This binder is a 65-residue, three-helix minibinder, and its target is a monooxygenase from Bauldia sp.; the chain shown may be only one domain of it.

Target sequence: MRQTICFTIPLLPGATDVDRDEMLACWRGDRATQHRASRARHGITREATWIQQTPMGDVAIVLLESDDLAASLSGIAASDEPFDAWFRSHVKTVHGVDLAAGMHLPEQILDYAA
Starting binder sequence: PEDFSSEFLAKYKEAIEKETGFKLPNVSEESLRKSARWVYRNGEKESKRSPLIKILYKLIKKYGR

Structure prediction before any mutation:
Amino acid sequence: MRQTICFTIPLLPGATDVDRDEMLACWRGDRATQHRASRARHGITREATWIQQTPMGDVAIVLLESDDLAASLSGIAASDEPFDAWFRSHVKTVHGVDLAAGMHLPEQILDYAA
Amino acid sequence: PEDFSSEFLAKYKEAIEKETGFKLPNVSEESLRKSARWVYRNGEKESKRSPLIKILYKLIKKYGR
């Protein structure tokens, strides 16, 4: 059964352009190949990220889908693969968060599909 | 002014945590310094849209060493 989460993660003041550029790099070329391989390795079937400006600072909004999100998130947190290690370092740089320490997951309160 | 002391960066981190409600237990000093440098360079303009940036910019101007 597919599981979906969508959550926010604050950006450190000034980190927005770095996050945008690094995520946009995943759309093409070698980075896209590495990103796709990483997400397949960990069972992520969909990933999307938005940046939103708010009065309390910029946030990234992340959507993830997987048949087993707990396993997917644990896999990314623990992986020694170069792209996954880079990804955790990137997250620590722009958000100040260590994915190896885990995160609180959001509660879904509505789900409508036409 | 852009080399911000470790003592100042600890205050900068605390200000972010206080104003946002988010804790940053694993943020590196290098990441905080880059953030503070950006706020130092851009904070007057960015304060117009962000109360958080306004607070941090004032902190940098008063104590940023």

Every structure and outcome here is computed, read from a model's own scoring of the interface; nothing has been measured.

The starting design sits on a mostly nonpolar patch of the target. The binder's Ile16 (helix 1), Ile53 and Leu56 (helix 3) rest against the target's Pro13, and Trp38 (helix 2) covers Gly14. In the loop after helix 1, Phe22 meets the target's Pro10, Leu24 and Val27 meet Gly96, and Asn26 meets Asp98. Ser35 (helix 2) hydrogen-bonds to the backbone of Pro13. At the start of helix 3, Pro51 and Leu52 lie against the target's Pro55 and Met56.

Each design below edits the template, meaning the best design so far. An edit is carried forward only if the prediction improves.

Design 1: helices 1 and 3

Q: Is Thr20→Ser + Pro51→Glu harmful or helpful?

A: Helpful, apparently: predicted binding improves, and both edits join the template. Residue 20, late in helix 1, only grazes the target's Met56 before and after. At the start of helix 3, Pro51 rests on the target's Pro55, whereas Glu51 forms a backbone-to-backbone hydrogen bond with it. Leu52 gains one too, and Val27 now meets Leu12. Proline is poorly suited to backbone hydrogen bonding, which may be why replacing it helps, but the two edits are not separated.

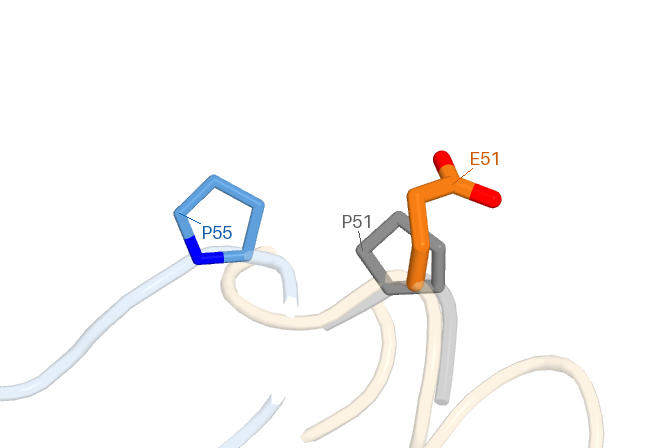
Close-up of Pro51→Glu beside the target's Pro55, with the old side chain gray, the new one orange and the target's residues blue. In every panel, a dashed line is a polar contact in that particular model; the discussion ignores those that don't recur across predictions.

Design 2: helix 1

Q: True or false: Tyr12→His makes the binder a weaker binder of the target.

A: True, it is predicted to become much weaker, so the template keeps Tyr12. This helix 1 tyrosine lightly touches the target's Pro13, and the model cannot place His12 with any confidence. Histidine is smaller and more polar, which may suit a proline less, though so light a contact hardly explains so large a loss.

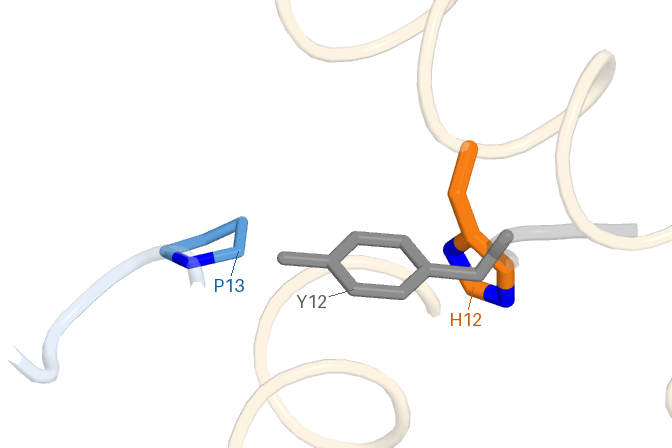
Close-up of Tyr12→His beside the target's Pro13.

Design 3: helix 2

Q: Does the Ser35→Gln variant enhance binding of the binder to the target?

A: No, it reduces predicted binding by a large margin, and Ser35 stays. In helix 2, the serine side chain hydrogen-bonds to the backbone of the target's Pro13. Gln35 is also polar, yet the model finds no dependable position for it. Its greater size is a likely reason.

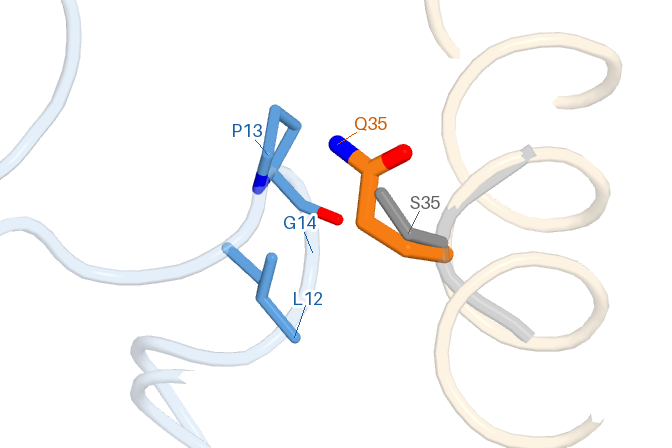
Close-up of Ser35→Gln, laid onto the earlier design's pose, with the target's Leu12, Pro13 and Gly14.

Design 4: the loop after helix 1

Q: Does Phe22→Glu make this binder stickier to the target?

A: No, far less sticky, by the model's estimate; the template is unchanged. Phe22 lies against the target's Pro10 and Val97, both nonpolar. Glu22 replaces a large aromatic ring with a charged chain, probably a poor match for them, and its placement is uncertain.

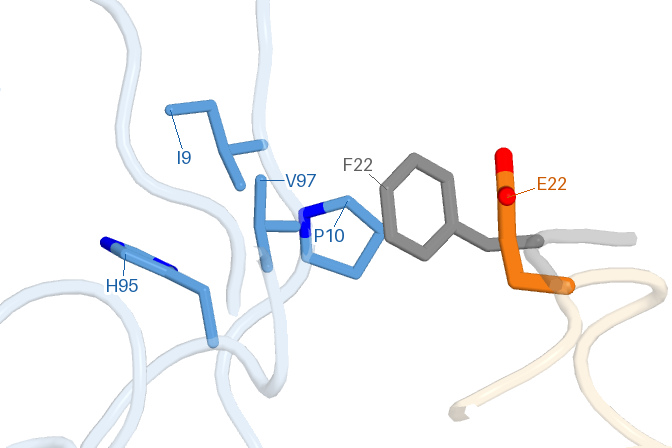
Close-up of Phe22→Glu with the target's Ile9, Pro10, His95 and Val97.

Design 5: loop and helix 3

Q: Judge the Leu24→Trp + Glu51→Lys + Leu52→Thr variant: does binding to the target drop?

A: Yes, it is predicted to drop, and none of the three edits is kept. In the loop, Trp24 holds the target's Leu12 and Gly96, adds Pro10 and hydrogen-bonds to the backbone of His95. In helix 3, Lys51 retains the backbone bond to Pro55. Thr52, however, gives up its own backbone bond to Pro55 and its packing on Met56 and Gly57, gaining a side-chain hydrogen bond to the backbone of Met56. The changes at 52 may outweigh the gains at 24, but this design cannot separate them.

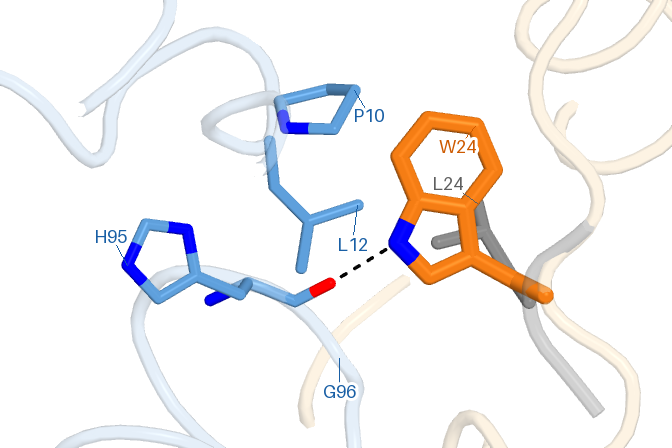
Close-up of Leu24→Trp with the target's Pro10, Leu12, His95 and Gly96.

Design 6: the end of helix 3

Q: Is Tyr63→Asn harmful or helpful?

A: Helpful, apparently: predicted binding improves, and Asn63 enters the template. Neither side chain has a lasting contact with the target from this spot near the binder's end. Elsewhere, Phe22 now also reaches the target's Val59. The contacts do not show how an edit at 63 would bring that about.

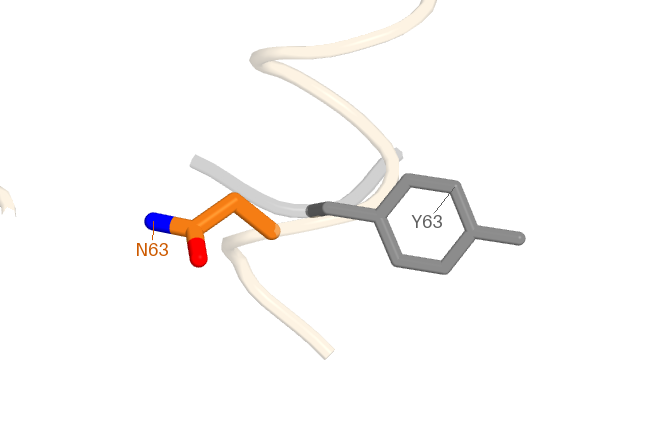
Close-up of Tyr63→Asn, with no target residue close enough to be drawn.

Design 7: helix 1 and the start of helix 3

Q: True or false: Ile16→Ala + Ser50→Glu + Ile53→Glu makes the binder a weaker binder of the target.

A: True, the model expects it to be much weaker, and the template stands. Ile16, in helix 1, lies against the target's Pro13. Ser50, just before helix 3, hydrogen-bonds to the backbone of Pro55. Ile53 has no stable contact in this template. None of the three replacements is placed reliably. Together they remove nonpolar bulk and add two negative charges, a plausible cause of the loss, but no single edit can be blamed.

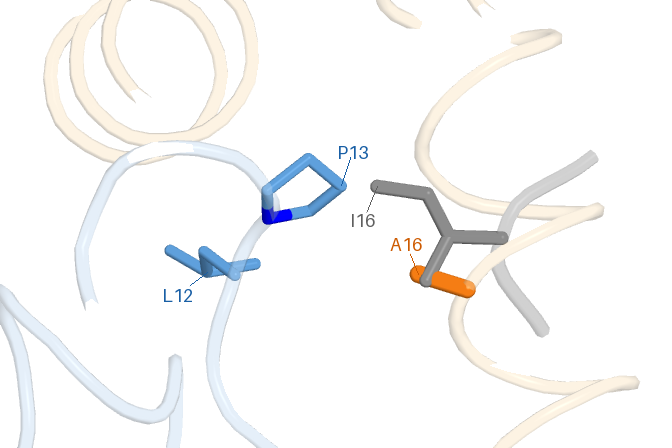
Close-up of Ile16→Ala, laid onto the earlier design's pose, with the target's Leu12 and Pro13.

Design 8: late in helix 1

Q: Does the Glu19→Asp variant enhance binding of the binder to the target?

A: No, it reduces predicted binding sharply, and Glu19 remains. Both side chains carry the same charge and graze the target's Met56; Asp is merely shorter. The visible change is elsewhere, where Phe22 loses the target's Val59. That seems too little to account for the size of the fall.

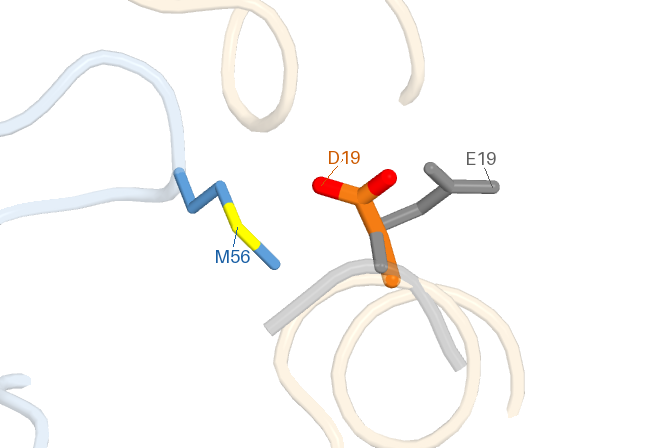
Close-up of Glu19→Asp beside the target's Met56.

Design 9: the loop again

Q: Does Leu24→Asn make this binder stickier to the target?

A: No, much less sticky, according to the prediction, so Leu24 stays. The leucine makes light contact with the target's Pro10, Leu12, His95 and Gly96. Asn24 has no trustworthy placement. A polar side chain probably suits this largely nonpolar pocket less well than a greasy one.

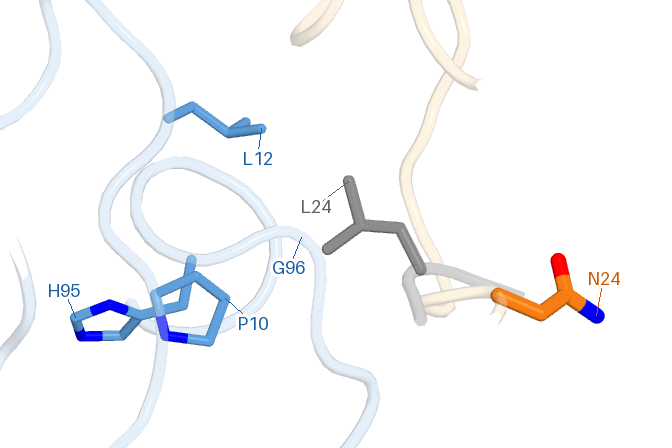
Close-up of Leu24→Asn, laid onto the earlier design's pose, with the target's Pro10, Leu12, His95 and Gly96.

Design 10: helix 2

Q: Judge the Lys34→Ile variant: does binding to the target drop?

A: No, predicted binding climbs, and Ile34 is carried forward. Position 34 is in helix 2, and neither the charged lysine nor the nonpolar isoleucine holds a steady contact with the target here. The contacts leave the gain unexplained.

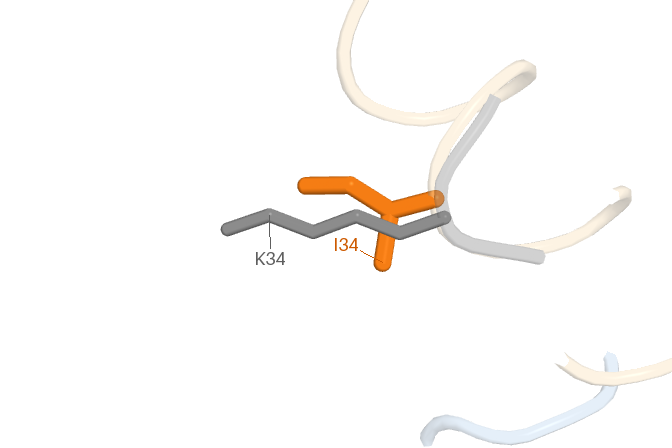
Close-up of Lys34→Ile, with no target residue close enough to be drawn.

Design 11: helix 3

Q: Is Leu52→Val harmful or helpful?

A: Harmful, apparently: binding is predicted to weaken, and Leu52 is retained. Leu52 bonds backbone to backbone with the target's Pro55 and lies against Met56 and Gly57. The smaller Val52 keeps only Met56. Losing the bond to Pro55 is a likely factor, since Thr52 lost it too in an earlier design that fared worse.

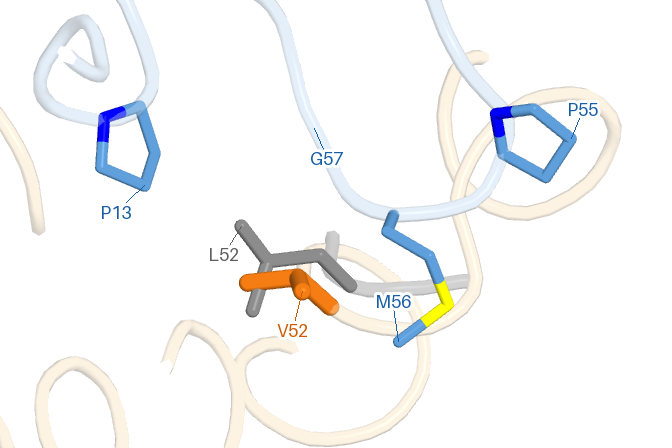
Close-up of Leu52→Val with the target's Pro13, Pro55, Met56 and Gly57.

Design 12: late in helix 1

Q: True or false: Ser20→Ala makes the binder a weaker binder of the target.

A: True, it becomes far weaker in the model, and Ser20 is kept. Serine and alanine alike only brush the target's Met56. Other contacts fade, though: Phe22 with Val59, Trp38 with Pro13 and Leu52 with Gly57. The edit removes a small polar group, but how that disturbs distant residues is not evident.

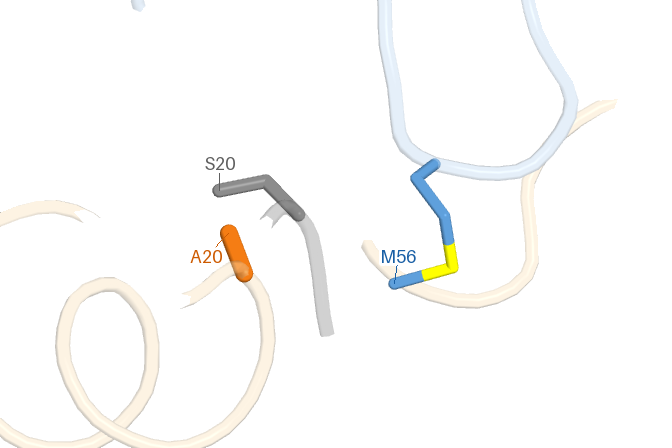
Close-up of Ser20→Ala beside the target's Met56.

Design 13: loop and helix 2

Q: Does the Asn26→Ser + Val39→Thr variant enhance binding of the binder to the target?

A: No, it reduces predicted binding heavily, and neither edit is adopted. Asn26, in the loop, sits against the target's Asp98, while Val39, in helix 2, lightly touches Pro13. Neither replacement is confidently placed. Ser26 is smaller and Thr39 more polar, so either could contribute; their effects remain tangled.

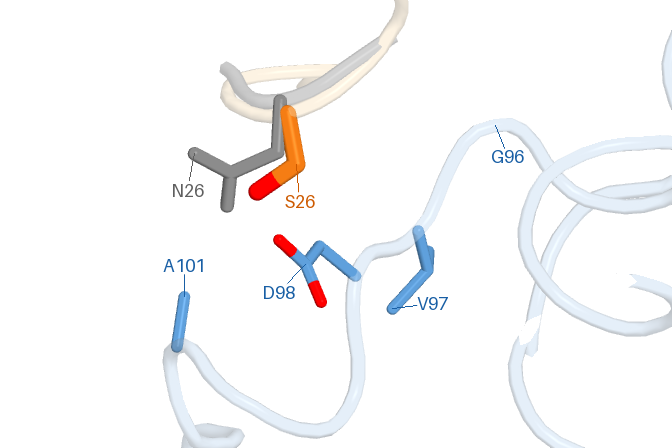
Close-up of Asn26→Ser, laid onto the earlier design's pose, with the target's Gly96, Val97, Asp98 and Ala101.

Design 14: the loop phenylalanine

Q: Does Phe22→Leu make this binder stickier to the target?

A: No, far less sticky, the model predicts, and Phe22 stays. In this template it spans the target's Thr8, Ile9, Pro10 and Val59. Leu22 is nonpolar as well, yet its position cannot be trusted. Greasiness alone therefore seems insufficient; the larger aromatic ring probably matters.

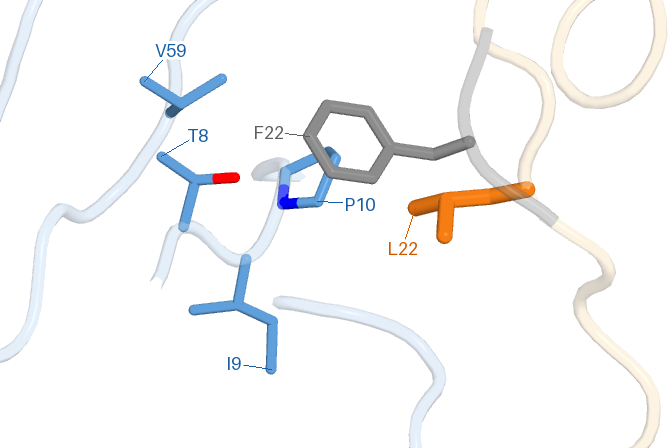
Close-up of Phe22→Leu with the target's Thr8, Ile9, Pro10 and Val59.

Design 15: helix 2 serine

Q: Judge the Ser35→Tyr variant: does binding to the target drop?

A: Yes, a steep drop is predicted, and the template holds. Ser35 again hydrogen-bonds to the backbone of the target's Pro13, and Tyr35 finds no reliable place. Like Gln35 before it, tyrosine is much larger than serine, which suggests the space here is tight.

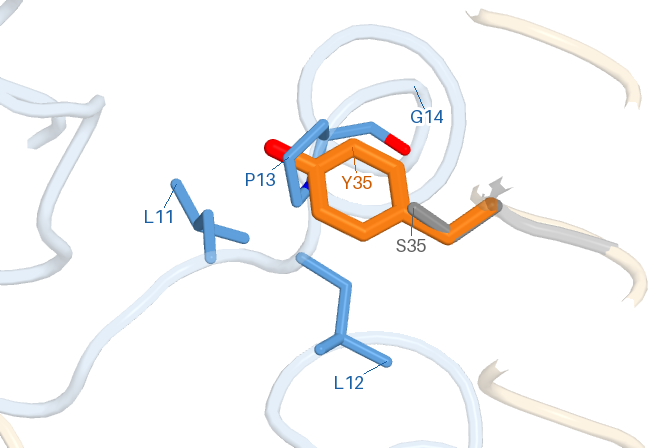
Close-up of Ser35→Tyr, laid onto the earlier design's pose, with the target's Leu11, Leu12, Pro13 and Gly14.

Design 16: loop and helix 3

Q: Is Phe22→Leu + Glu51→Tyr harmful or helpful?

A: Harmful, apparently, with a large predicted loss; both edits are dropped. Phe22's contacts with the target's Thr8, Ile9, Pro10 and Val59 and Glu51's backbone bond to Pro55 are no longer confidently modelled. Phe22→Leu alone already brings a large loss on this same template, so the effect of Tyr51 stays unknown.

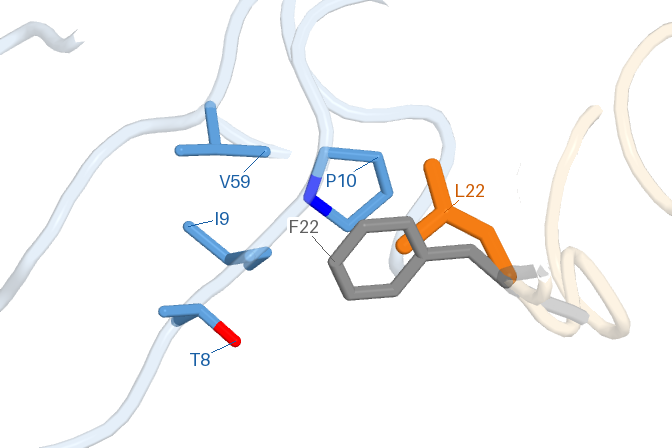
Close-up of Phe22→Leu, laid onto the earlier design's pose, with the target's Thr8, Ile9, Pro10 and Val59.

Design 17: helix 2 tryptophan

Q: True or false: Trp38→Arg makes the binder a weaker binder of the target.

A: False, it becomes a stronger binder by prediction, and Arg38 joins the template. Trp38 covers the target's Pro13 and Gly14; Arg38 keeps Gly14 and reaches Val18, while neighboring Val39 takes up Pro13. There are costs: Asn26 loses Asp98, and the binder's Glu46 comes near the target's Asp17, which has the same charge. Arginine's long chain may allow the reach to Val18.

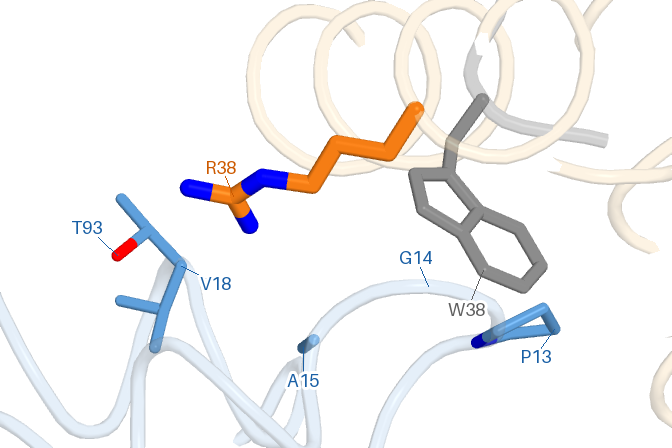
Close-up of Trp38→Arg with the target's Pro13, Gly14, Ala15, Val18 and Thr93.

Design 18: the first residue and helix 2

Q: Does the Pro1→Met + Arg38→Trp + Asn42→Asp variant enhance binding of the binder to the target?

A: Yes, it enhances predicted binding, and all three edits are carried forward. Trp38 returns in helix 2 and now touches the target's Gly14, Ala15, Val18 and Thr93, more than Arg38 did. Ile34 gains Thr93, and Glu46 is no longer close to Asp17. Met1, in the leading loop, and Asp42, in helix 2, have no firm target contact, as before. The broad aromatic surface of Trp38 may help, but credit cannot be divided among the three.

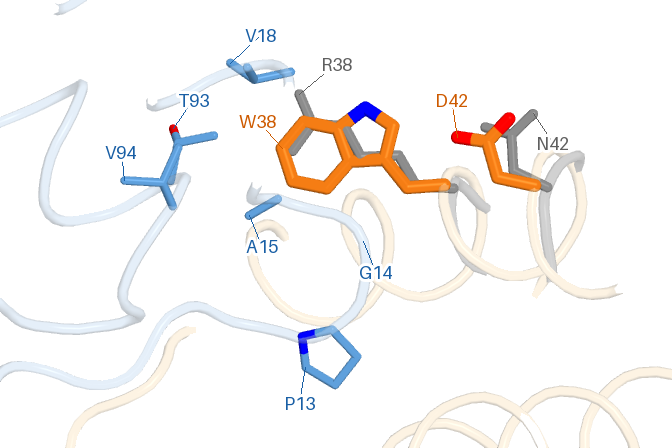
Close-up of Arg38→Trp and Asn42→Asp with the target's Pro13, Gly14, Ala15, Val18, Thr93 and Val94.

What the target wants

This last design is the overall best, with predicted binding far stronger than the start's.

Final binder sequence: MEDFSSEFLAKYKEAIEKESGFKLPNVSEESLRISARWVYRDGEKESKRSELIKILYKLIKKNGR

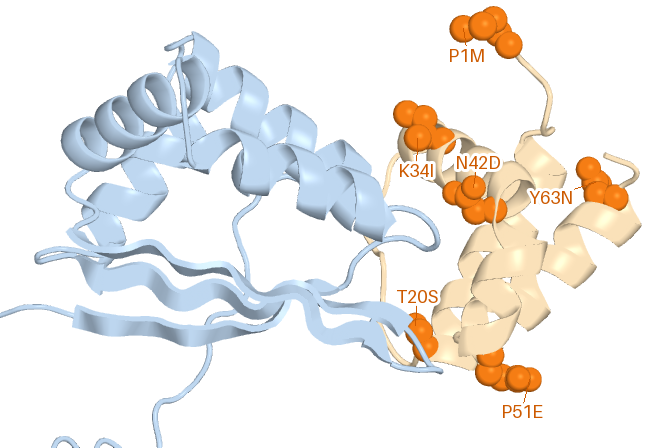
The whole final complex, target pale blue and binder pale orange, with the side chains that differ from the start as orange spheres.

Q: What do the predictions favor in a binder for this target?

A: They favor a nonpolar face with a few well-placed hydrogen bonds. Position 22 calls for a large aromatic: phenylalanine lies on the target's Pro10 and Val59, and both glutamate and leucine fare far worse. Position 35 favors a small serine bonded to the backbone of Pro13; glutamine and tyrosine are both poor there. Position 52 favors leucine, which pairs its backbone with Pro55 and covers Met56; valine does worse alone, as does threonine in company.

Position 24 prefers leucine to asparagine, while tryptophan there was never tested alone. Position 38 tolerates arginine or tryptophan, and the best design has tryptophan. Nonpolar residues at 16, 34 and 39 also fit the final interface, though 16 and 39 were tested only alongside other edits. At 51, a residue other than proline is favored, with the same doubt. In the final model, Arg49 forms a salt bridge with the target's Asp58, and Ser31 hydrogen-bonds to the backbone of Lys92; neither was varied.

What to avoid is charge at 22, bulk at 35 and a polar side chain at 24. Tyr12, Glu19 and Ser20 are also best left alone: they touch the target only lightly, yet changing any of them is predicted to cost a great deal, for reasons the contacts do not reveal.